# Mutational analysis of a nanobody against an ATP synthase delta/epsilon domain protein

The target was the ATP synthase F1 complex delta/epsilon subunit N-terminal domain-containing protein from Candidatus Babeliales.

Target sequence: MKLSVISPQSIQQYAIVWVEINTPVGNLVIQENHAPMIVEIEPNSEILLMQENGKQMSILVVQGFIHVTHQEIKLLITKEA

Starting nanobody, numbered sequentially along the chain: QVQLQESGGGLVQAGGSLRLSCAASGNISSLEALGWYRQAPGKERELVASIYRYGITYYADSVKGRFTISRDNAKNTVYLQMNSLKPEDTAVYYCAAMEPPDRPRSGITPLEYDYWGQGTQVTVSS

Co-folded model of the target and the binder:
Amino acid sequence: MKLSVISPQSIQQYAIVWVEINTPVGNLVIQENHAPMIVEIEPNSEILLMQENGKQMSILVVQGFIHVTHQEIKLLITKEA
Amino acid sequence: QVQLQESGGGLVQAGGSLRLSCAASGNISSLEALGWYRQAPGKERELVASIYRYGITYYADSVKGRFTISRDNAKNTVYLQMNSLKPEDTAVYYCAAMEPPDRPRSGITPLEYDYWGQGTQVTVSS
């Protein structure tokens, strides 16, 4: 599935297997076929992702939201470190 | 600091099974991830399977449906069950462990495993 990382400075796209986020109300793992949602990411937290090629990455989110649809996931970073 | 020791490798016929074990010297329940890598002669080391702290797993396409990663926190041990083995699975298998991120990093950062075992040989004969 596709993850678009959208920030004030850039847009990056990744082919991913899953993404793990922290929200103010708990930890979530988003995989293929996850129900649509929009959630706030815990401020100053790291998002963890697994790419389809087996590379693992973290993304620091100072402030942002994640928008899950049936076709893709959008990470909207509103403030960067 | 965590020390890792693999066991369970060996010679097996194609279609057979092996179970690899990785004993850790420390508490694995506090680690962010545990994984199995393999390296065949002349090839780069590749991630075969991983299990993250909250239970999410990853498998390389070449092993999906045949290999299963699991862990036993009480025994500080991670396992790789390998079924329906093929000659292409012949490699040195390494156990690896990752600490949780403990400091903010700038931007986007590749995640790296902090601790590695010495490897165990798996040889699959045709």
């Amino acid at each position: 599935m596709k993850l678009s990382v959208i920030s004030p400075q850039s847009i990056q796209q990744y082919a991913i297997v899953w993404v793990e986020i922290n929200t103010p109300v708990g930890n979530l793992v988003i995989q293929e076929n996850h129900a649509p949602m929009i959630v706030e990411i815990e401020p100053n937290s790291e998002i963890l992702l697994m790419q389809e090629n087996g590379k693992q990455m973290s993304i620091l989110v100072v402030q942002g939201f994640i928008h899950v649809t049936h076709q893709e996931i959008k990470l909207l970073i509103t403030k960067e470190a | 600091q965590v020390q890792l020791q693999e066991s369970g490798g060996g010679l097996v016929q194609a279609g057979g099974s092996l179970r690899l074990s990785c004993a850790a010297s420390g508490n694995i329940s506090s680690l962010e991830a545990l994984g199995w890598y393999r390296q065949a002669p002349g090839k780069e080391r590749e991630l075969v399977a991983s299990i993250y702290r909250y239970g999410i797993t990853y498998y390389a396409d070449s092993v999906k449906g045949r290999f299963t990663i699991s862990r036993d926190n009480a025994k500080n041990t991670v396992y790789l069950q390998m079924n329906s083995l093929k000659p292409e699975d012949t490699a040195v298998y390494y156990c690896a462990a990752m600490e949780p991120p403990d400091r903010p990093r700038s931007g986007i950062t590749p995640l790296e495993y902090d601790y590695w075992g010495q490897g165990t040989q798996v040889t699959v004969s045709s």

All structures and binding changes were computed, not measured, and each outcome reflects how a structure prediction model scored the variant's interface.

## 1. Y58S

The CDR2 mutation Y58S underperformed the starting design in silico and was discarded. The tyrosine had lain against V17, M50 and G54 of the target, whereas the serine variant could not be docked with confidence. Serine was probably too small and polar to cover this largely nonpolar patch.

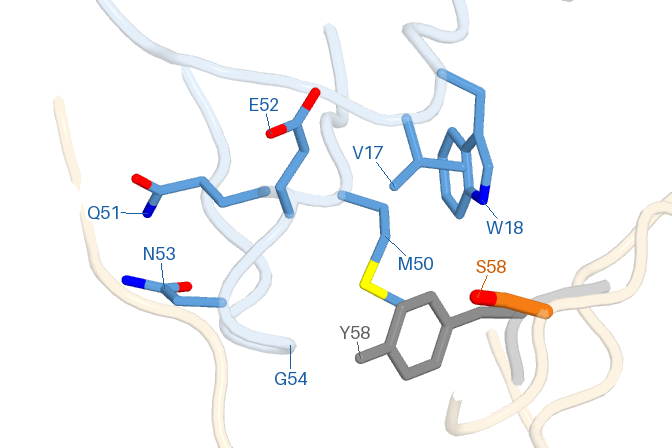
Y58S near target V17, M50 and G54, with the old side chain in gray, the new one in orange and target residues in blue. These views use one predicted model apiece and draw its polar contacts as dashes; the text follows the consensus of the predictions, so the two can differ.

## 2. Y113W

Predicted affinity was lower with Y113W in CDR3, so the starting design remained the best so far. The tyrosine had formed a hydrogen bond to target Q56. Tryptophan is bulkier and lacks the hydroxyl, but the model found no reliable binding mode, leaving it unclear which difference mattered.

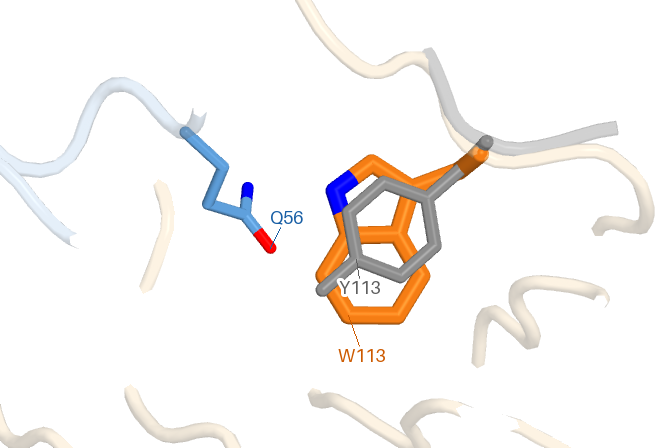
Y113W beside target Q56.

## 3. Y52N

Y52N in CDR2 outperformed the starting design in silico by a wide margin and became the best design so far. The tyrosine had contacted target W18 and Q56, hydrogen-bonding to the latter, while asparagine kept only the W18 contact. Elsewhere, binder Y54 reached target V29 and binder P101 reached target L48. Removing the large ring may have let the loops settle more comfortably, outweighing the lost bond.

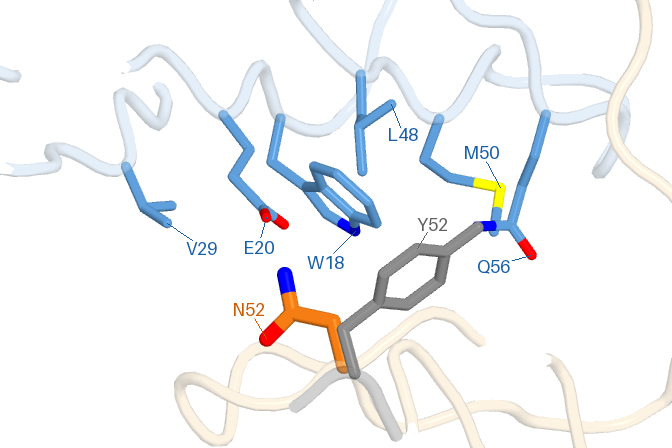
Y52N among target residues including W18 and Q56.

## 4. E32R+I56G+P104G

E32R+I56G+P104G, spanning all three CDRs, was inferior by the score to the Y52N design and was dropped. R32 still touched target L48 and removed a negative charge near target E20. However, glycine at 56 only grazed target W18, V29 and Q31, which isoleucine had covered, and G104 lost proline's contact with target E46. Binder N52 gained a hydrogen bond to target E20, while binder Y58 lost one to the target G54 backbone. No single mutation could be blamed.

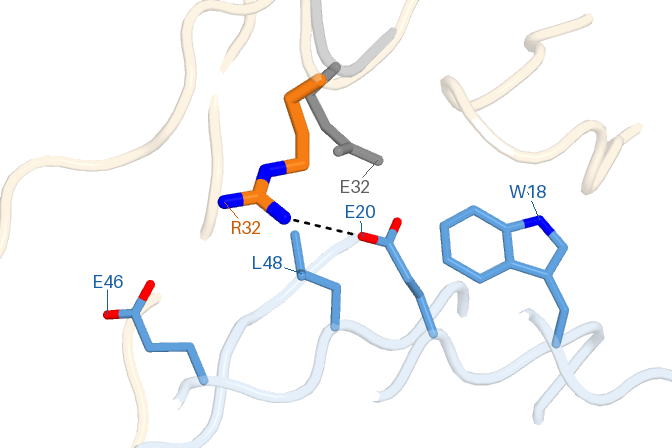
E32R near target E20, E46 and L48.

## 5. N52Y+P101S+L111R

With N52Y+P101S+L111R, predicted affinity was far lower than for the best design so far, which was retained. No dependable complex emerged. Restoring Y52 undid the earlier gain, while the CDR3 mutations put polar side chains where proline had met target L48 and leucine had rested along target Q56, M57 and S58. Any of the three could have contributed.

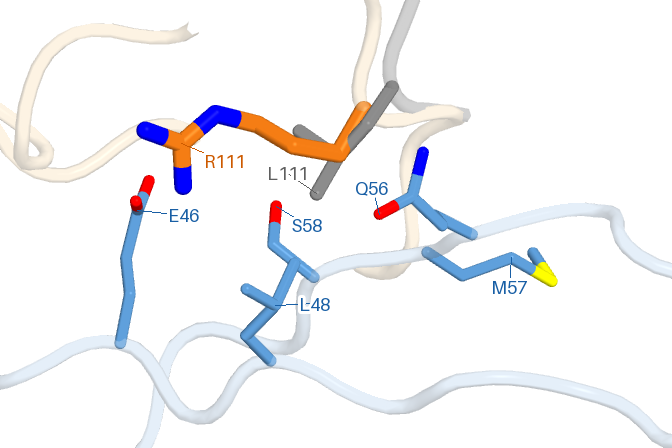
L111R beside target Q56, M57 and S58.

## 6. Y58S+Y113S

Y58S+Y113S underperformed the Y52N design severely in silico and was rejected. Binder Y58 had covered target V17, M50 and G54 and bonded to the G54 backbone, while binder Y113 had bonded to target Q56. The model could not confidently place the double mutant. Serine retains a hydroxyl, but probably could not match tyrosine's reach or packing surface.

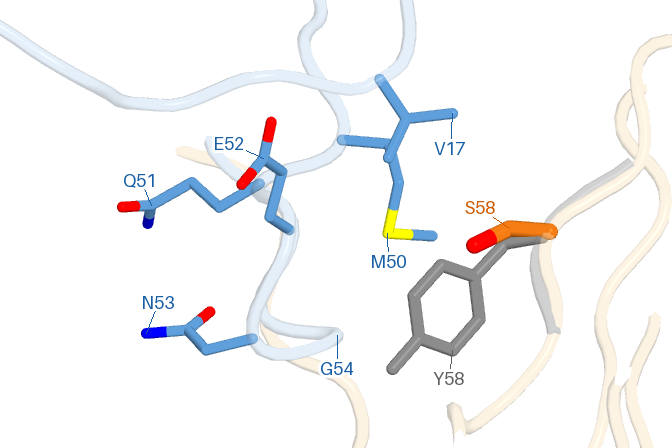
Y58S near target V17, M50 and G54, with the variant superimposed on the earlier design's pose.

## 7. Y54M+G107H+I108V

The score judged Y54M+G107H+I108V inferior, leaving Y52N as the best design so far. In CDR2, methionine kept tyrosine's contact with target V29 but not with E20. In CDR3, H107 preserved the backbone hydrogen bond to target L60, while the shorter V108 touched target M57 but no longer I59. Reduced packing at these two sites was a plausible cause.

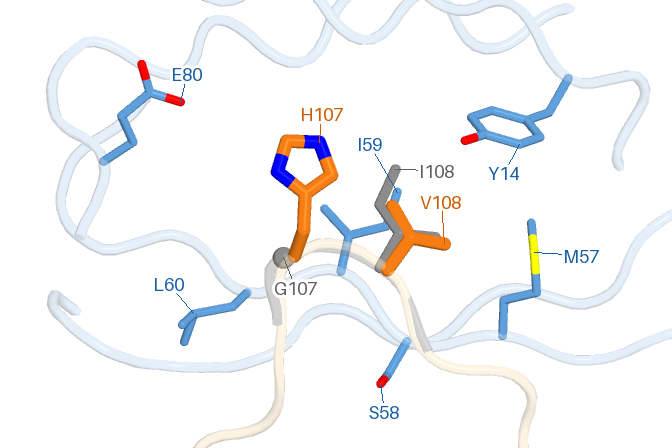
I108V and G107H alongside target M57, I59 and L60.

## 8. Y54L+I56P

Predicted affinity was higher with the CDR2 pair Y54L+I56P, which joined Y52N in the best design so far. Leucine kept the contacts with target E20 and V29 and added N27. Proline stayed against target W18 and V29 but gave up Q31. Binder Y58 also reached target N53, although the contact of binder P101 with target L48 and the bond from binder Y113 to target Q56 disappeared. A better-fitting leucine or a loop stiffened by proline could explain the gain.

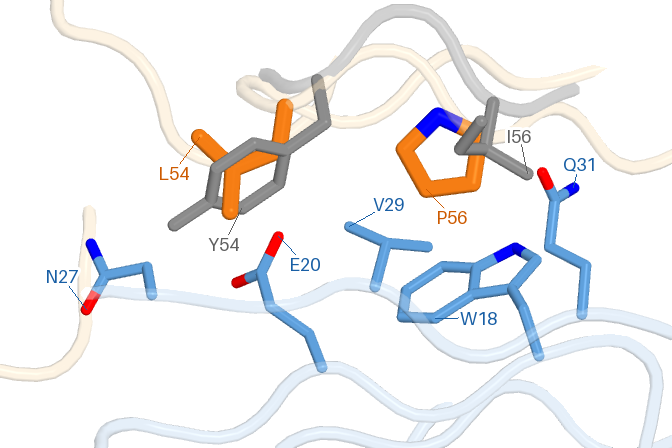
I56P and Y54L against target W18, E20, N27 and V29.

## 9. P56W+Y58L

P56W+Y58L was greatly inferior by the score to the best design so far and was set aside. Proline had fitted against target W18 and V29, and tyrosine against target M50, N53 and G54. The variant had no trustworthy docked structure. Tryptophan may have crowded its site, and leucine could not reproduce tyrosine's hydrogen bond to the target G54 backbone.

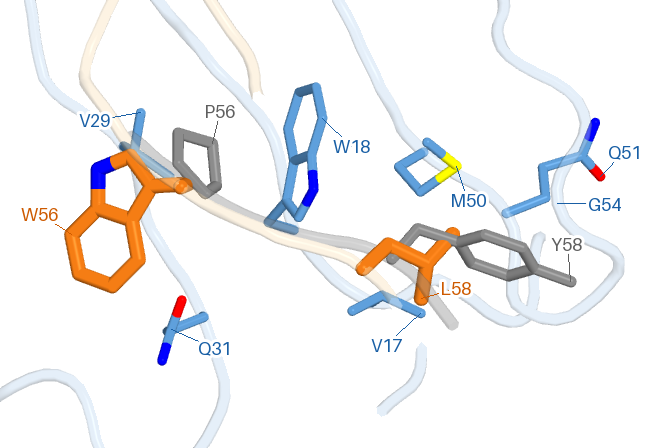
Y58L and P56W near target W18, V29, M50 and G54.

## 10. S50Y+L54N

For S50Y+L54N, both in CDR2, predicted affinity fell far below that of the best design so far, and neither mutation was kept. Serine had scarcely reached target M50, whereas Y50 contacted target W18, M50 and Q56 and bonded to Q56. N54 retained target V29 but traded leucine's packing against E20 and N27 for a hydrogen bond to N27. Binder N52 and R53 also gained polar interactions with target E20. These additions did not explain the decline, which may have reflected crowding at 50 or lost nonpolar surface at 54.

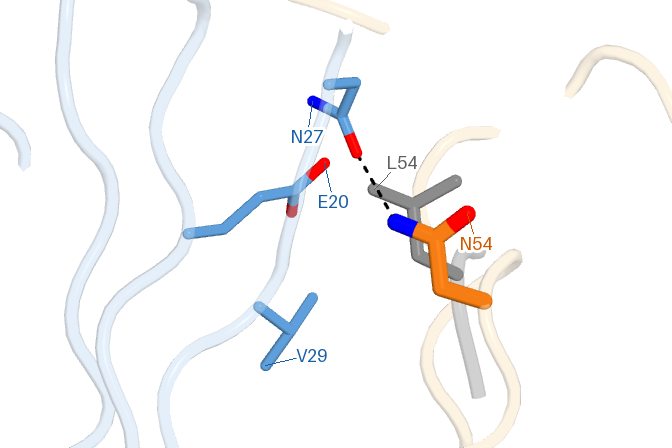
L54N beside target E20, N27 and V29.

## 11. P56G

P56G performed about as well in silico as the best design so far, and proline was retained. Glycine merely brushed target W18, V29 and Q31, but binder L54 gained target L28, and the P101 and Y113 interactions lost in variant 8 returned. These may have compensated. Proline's rigidity thus seemed dispensable, pointing tentatively to L54 as the source of that variant's gain.

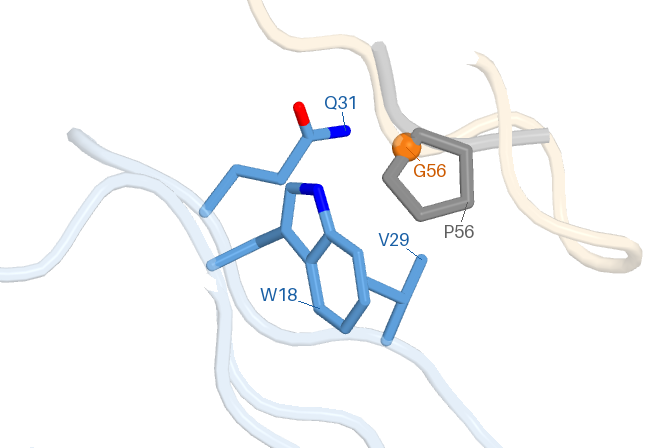
P56G near target W18, V29 and Q31.

## 12. S30R+E32R+P104G

Predicted affinity was essentially unchanged by S30R+E32R+P104G, which was not carried forward. In CDR1, position 30 made no lasting target contact as either residue. R32 kept target L48 and exchanged the like-charge pairing with target E20 for a salt bridge to target E46. G104 lost proline's faint contact with that glutamate. Better charge complementarity brought no net benefit, perhaps because exposed salt bridges compete with water.

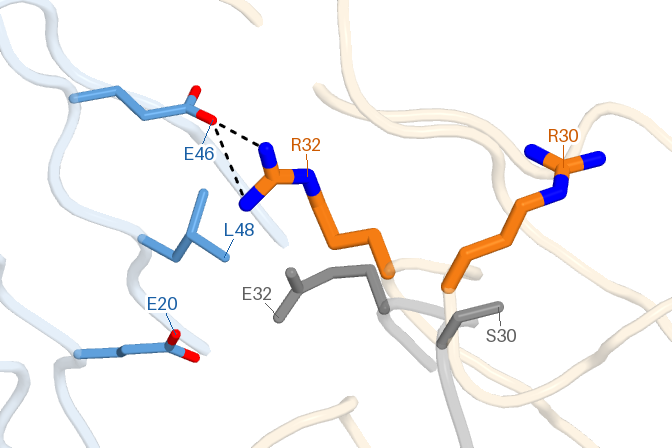
E32R and S30R, with target E20, E46 and L48.

## 13. L54F+Y58L+T109S

L54F+Y58L+T109S heavily underperformed the best design so far in silico and was discarded. F54 touched target E20, N27 and V29 as leucine had, and S109 kept the backbone bond to target S58. L58, however, retained only target M50, losing N53, G54 and the hydrogen bond to the G54 backbone. This made Y58L the likeliest cause, consistent with the other replacements of that tyrosine, although it was not tested alone.

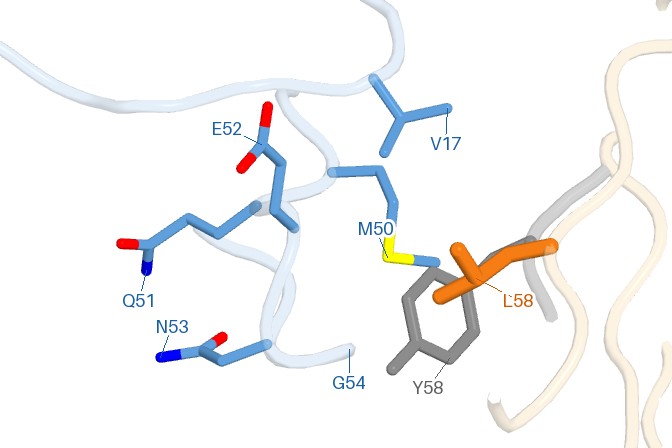
Y58L near target M50, N53 and G54.

## 14. R103H+P104F

The CDR3 pair R103H+P104F was level by the score with the best design so far and was not adopted. Both original residues had only skimmed target E46. Histidine lightly touched target E46 and L60, and phenylalanine found no stable partner. These side chains apparently lay too far out to matter much.

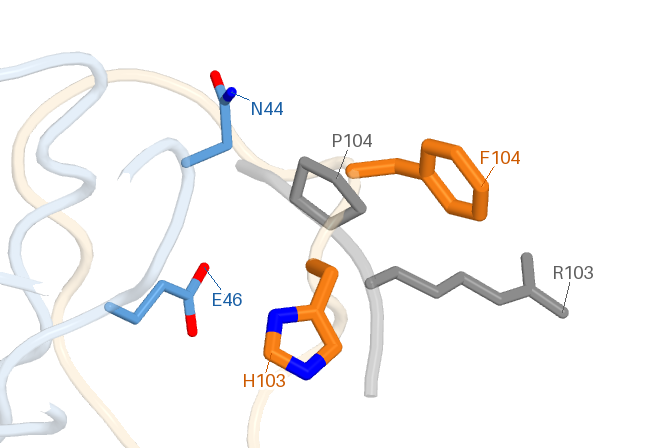
R103H and P104F near target N44 and E46.

## 15. L111I

L111I in CDR3 gave lower predicted affinity than the best design so far, so leucine stayed. Isoleucine preserved the backbone bond to target Q56 and the packing along Q56, M57 and S58. Binder N52 and R53 gained polar interactions with target E20, while binder Y58 lost target N53. The local contacts did not account for the decline, though branching closer to the backbone may have shifted the fit.

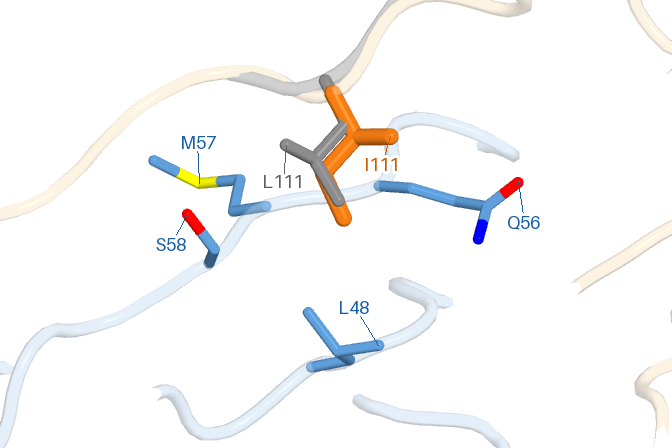
L111I against target Q56, M57 and S58.

## 16. E32L+N52F+P104G

E32L+N52F+P104G proved inferior by the score and did not replace the best design so far. L32 kept target L48 without the unfavorable charge, and G104 gained a backbone hydrogen bond to target E46. F52 extended beyond target W18 to L48, M50 and Q56, while binder Y58 exchanged target N53 for V17 and binder L111 lost its side-chain packing on target S58. As with tyrosine, a ring at 52 may have hindered the seating of the loops.

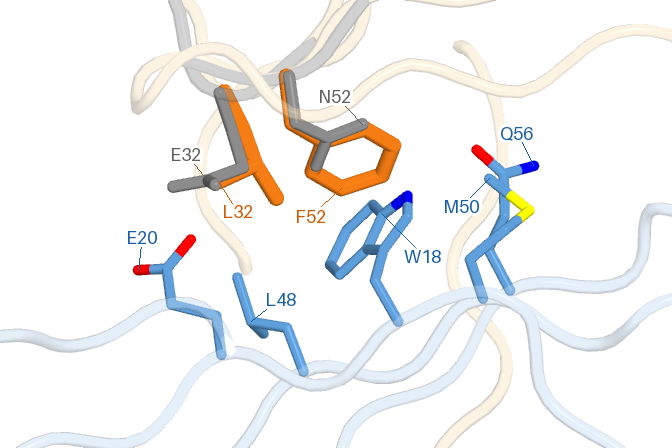
N52F and E32L among target W18, L48, M50 and Q56.

## 17. D102P+P104G+T109V

D102P+P104G+T109V, all in CDR3, outperformed the best design so far in silico and was adopted. Position 102 remained without a steady target contact, but G104 formed a backbone hydrogen bond to target E46, and binder R103 gained a salt bridge to the same glutamate. V109 kept the backbone bond to target S58, while binder G107 lost its bond to target L60. The loop may have reshaped toward E46, helped by the loss of aspartate's negative charge. P104G had appeared in three variants that brought no gain, so it could not be credited alone.

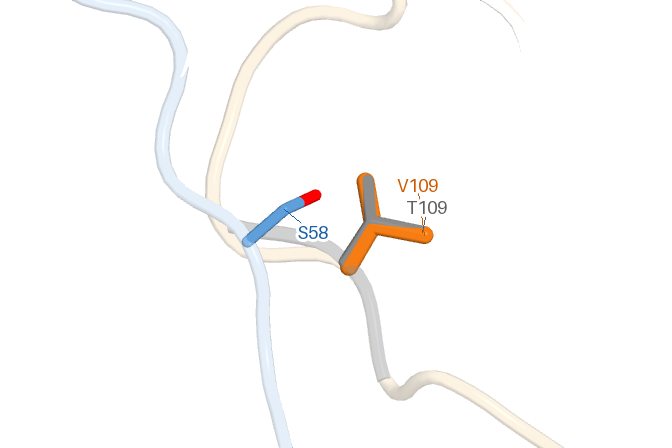
T109V beside target S58.

## What the predictions favor for this target

The best design overall carried Y52N+Y54L+I56P+D102P+P104G+T109V. Its predicted affinity was far higher than that of the starting design, and its interface was modelled with confidence.

Final sequence: QVQLQESGGGLVQAGGSLRLSCAASGNISSLEALGWYRQAPGKERELVASINRLGPTYYADSVKGRFTISRDNAKNTVYLQMNSLKPEDTAVYYCAAMEPPPRGRSGIVPLEYDYWGQGTQVTVSS

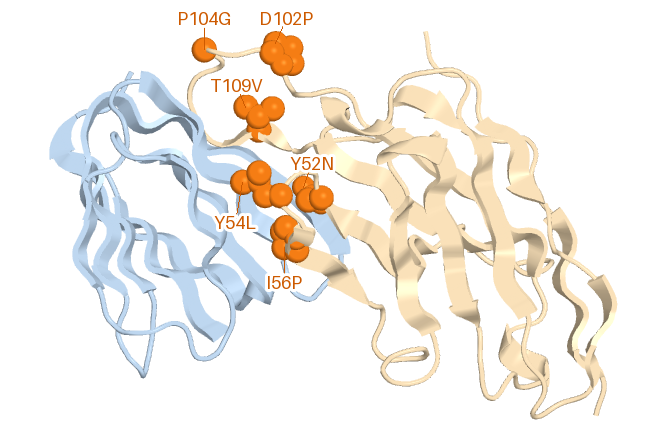
The final complex, with the target in pale blue, the binder in pale orange and side chains that differ from the start as orange spheres.

In CDR2, the predictions favored tyrosine at 58, covering target V17, M50 and E52 to G54. Every variant that replaced it scored lower. They also favored a small residue at 52, with asparagine meeting target W18 and Q56 in the final model, and leucine at 54 against target E20, N27 and V29. Position 56 accepted proline or glycine.

In CDR3, the favored arrangement paired the backbone of binder 109 and 111 with target S58 and Q56, with isoleucine at 108 against target M57 and I59, and leucine rather than isoleucine at 111. The final model also placed binder R53 and R103 against target E20 and E46, though added salt bridges did not reliably raise predicted affinity.

The predictions argued against aromatic rings at 52 and tryptophan at 113 and, less certainly because other mutations accompanied them, against large rings at 50 or 56, asparagine at 54 and arginine at 111. Overall, they favored a well-seated fit over simply adding contacts.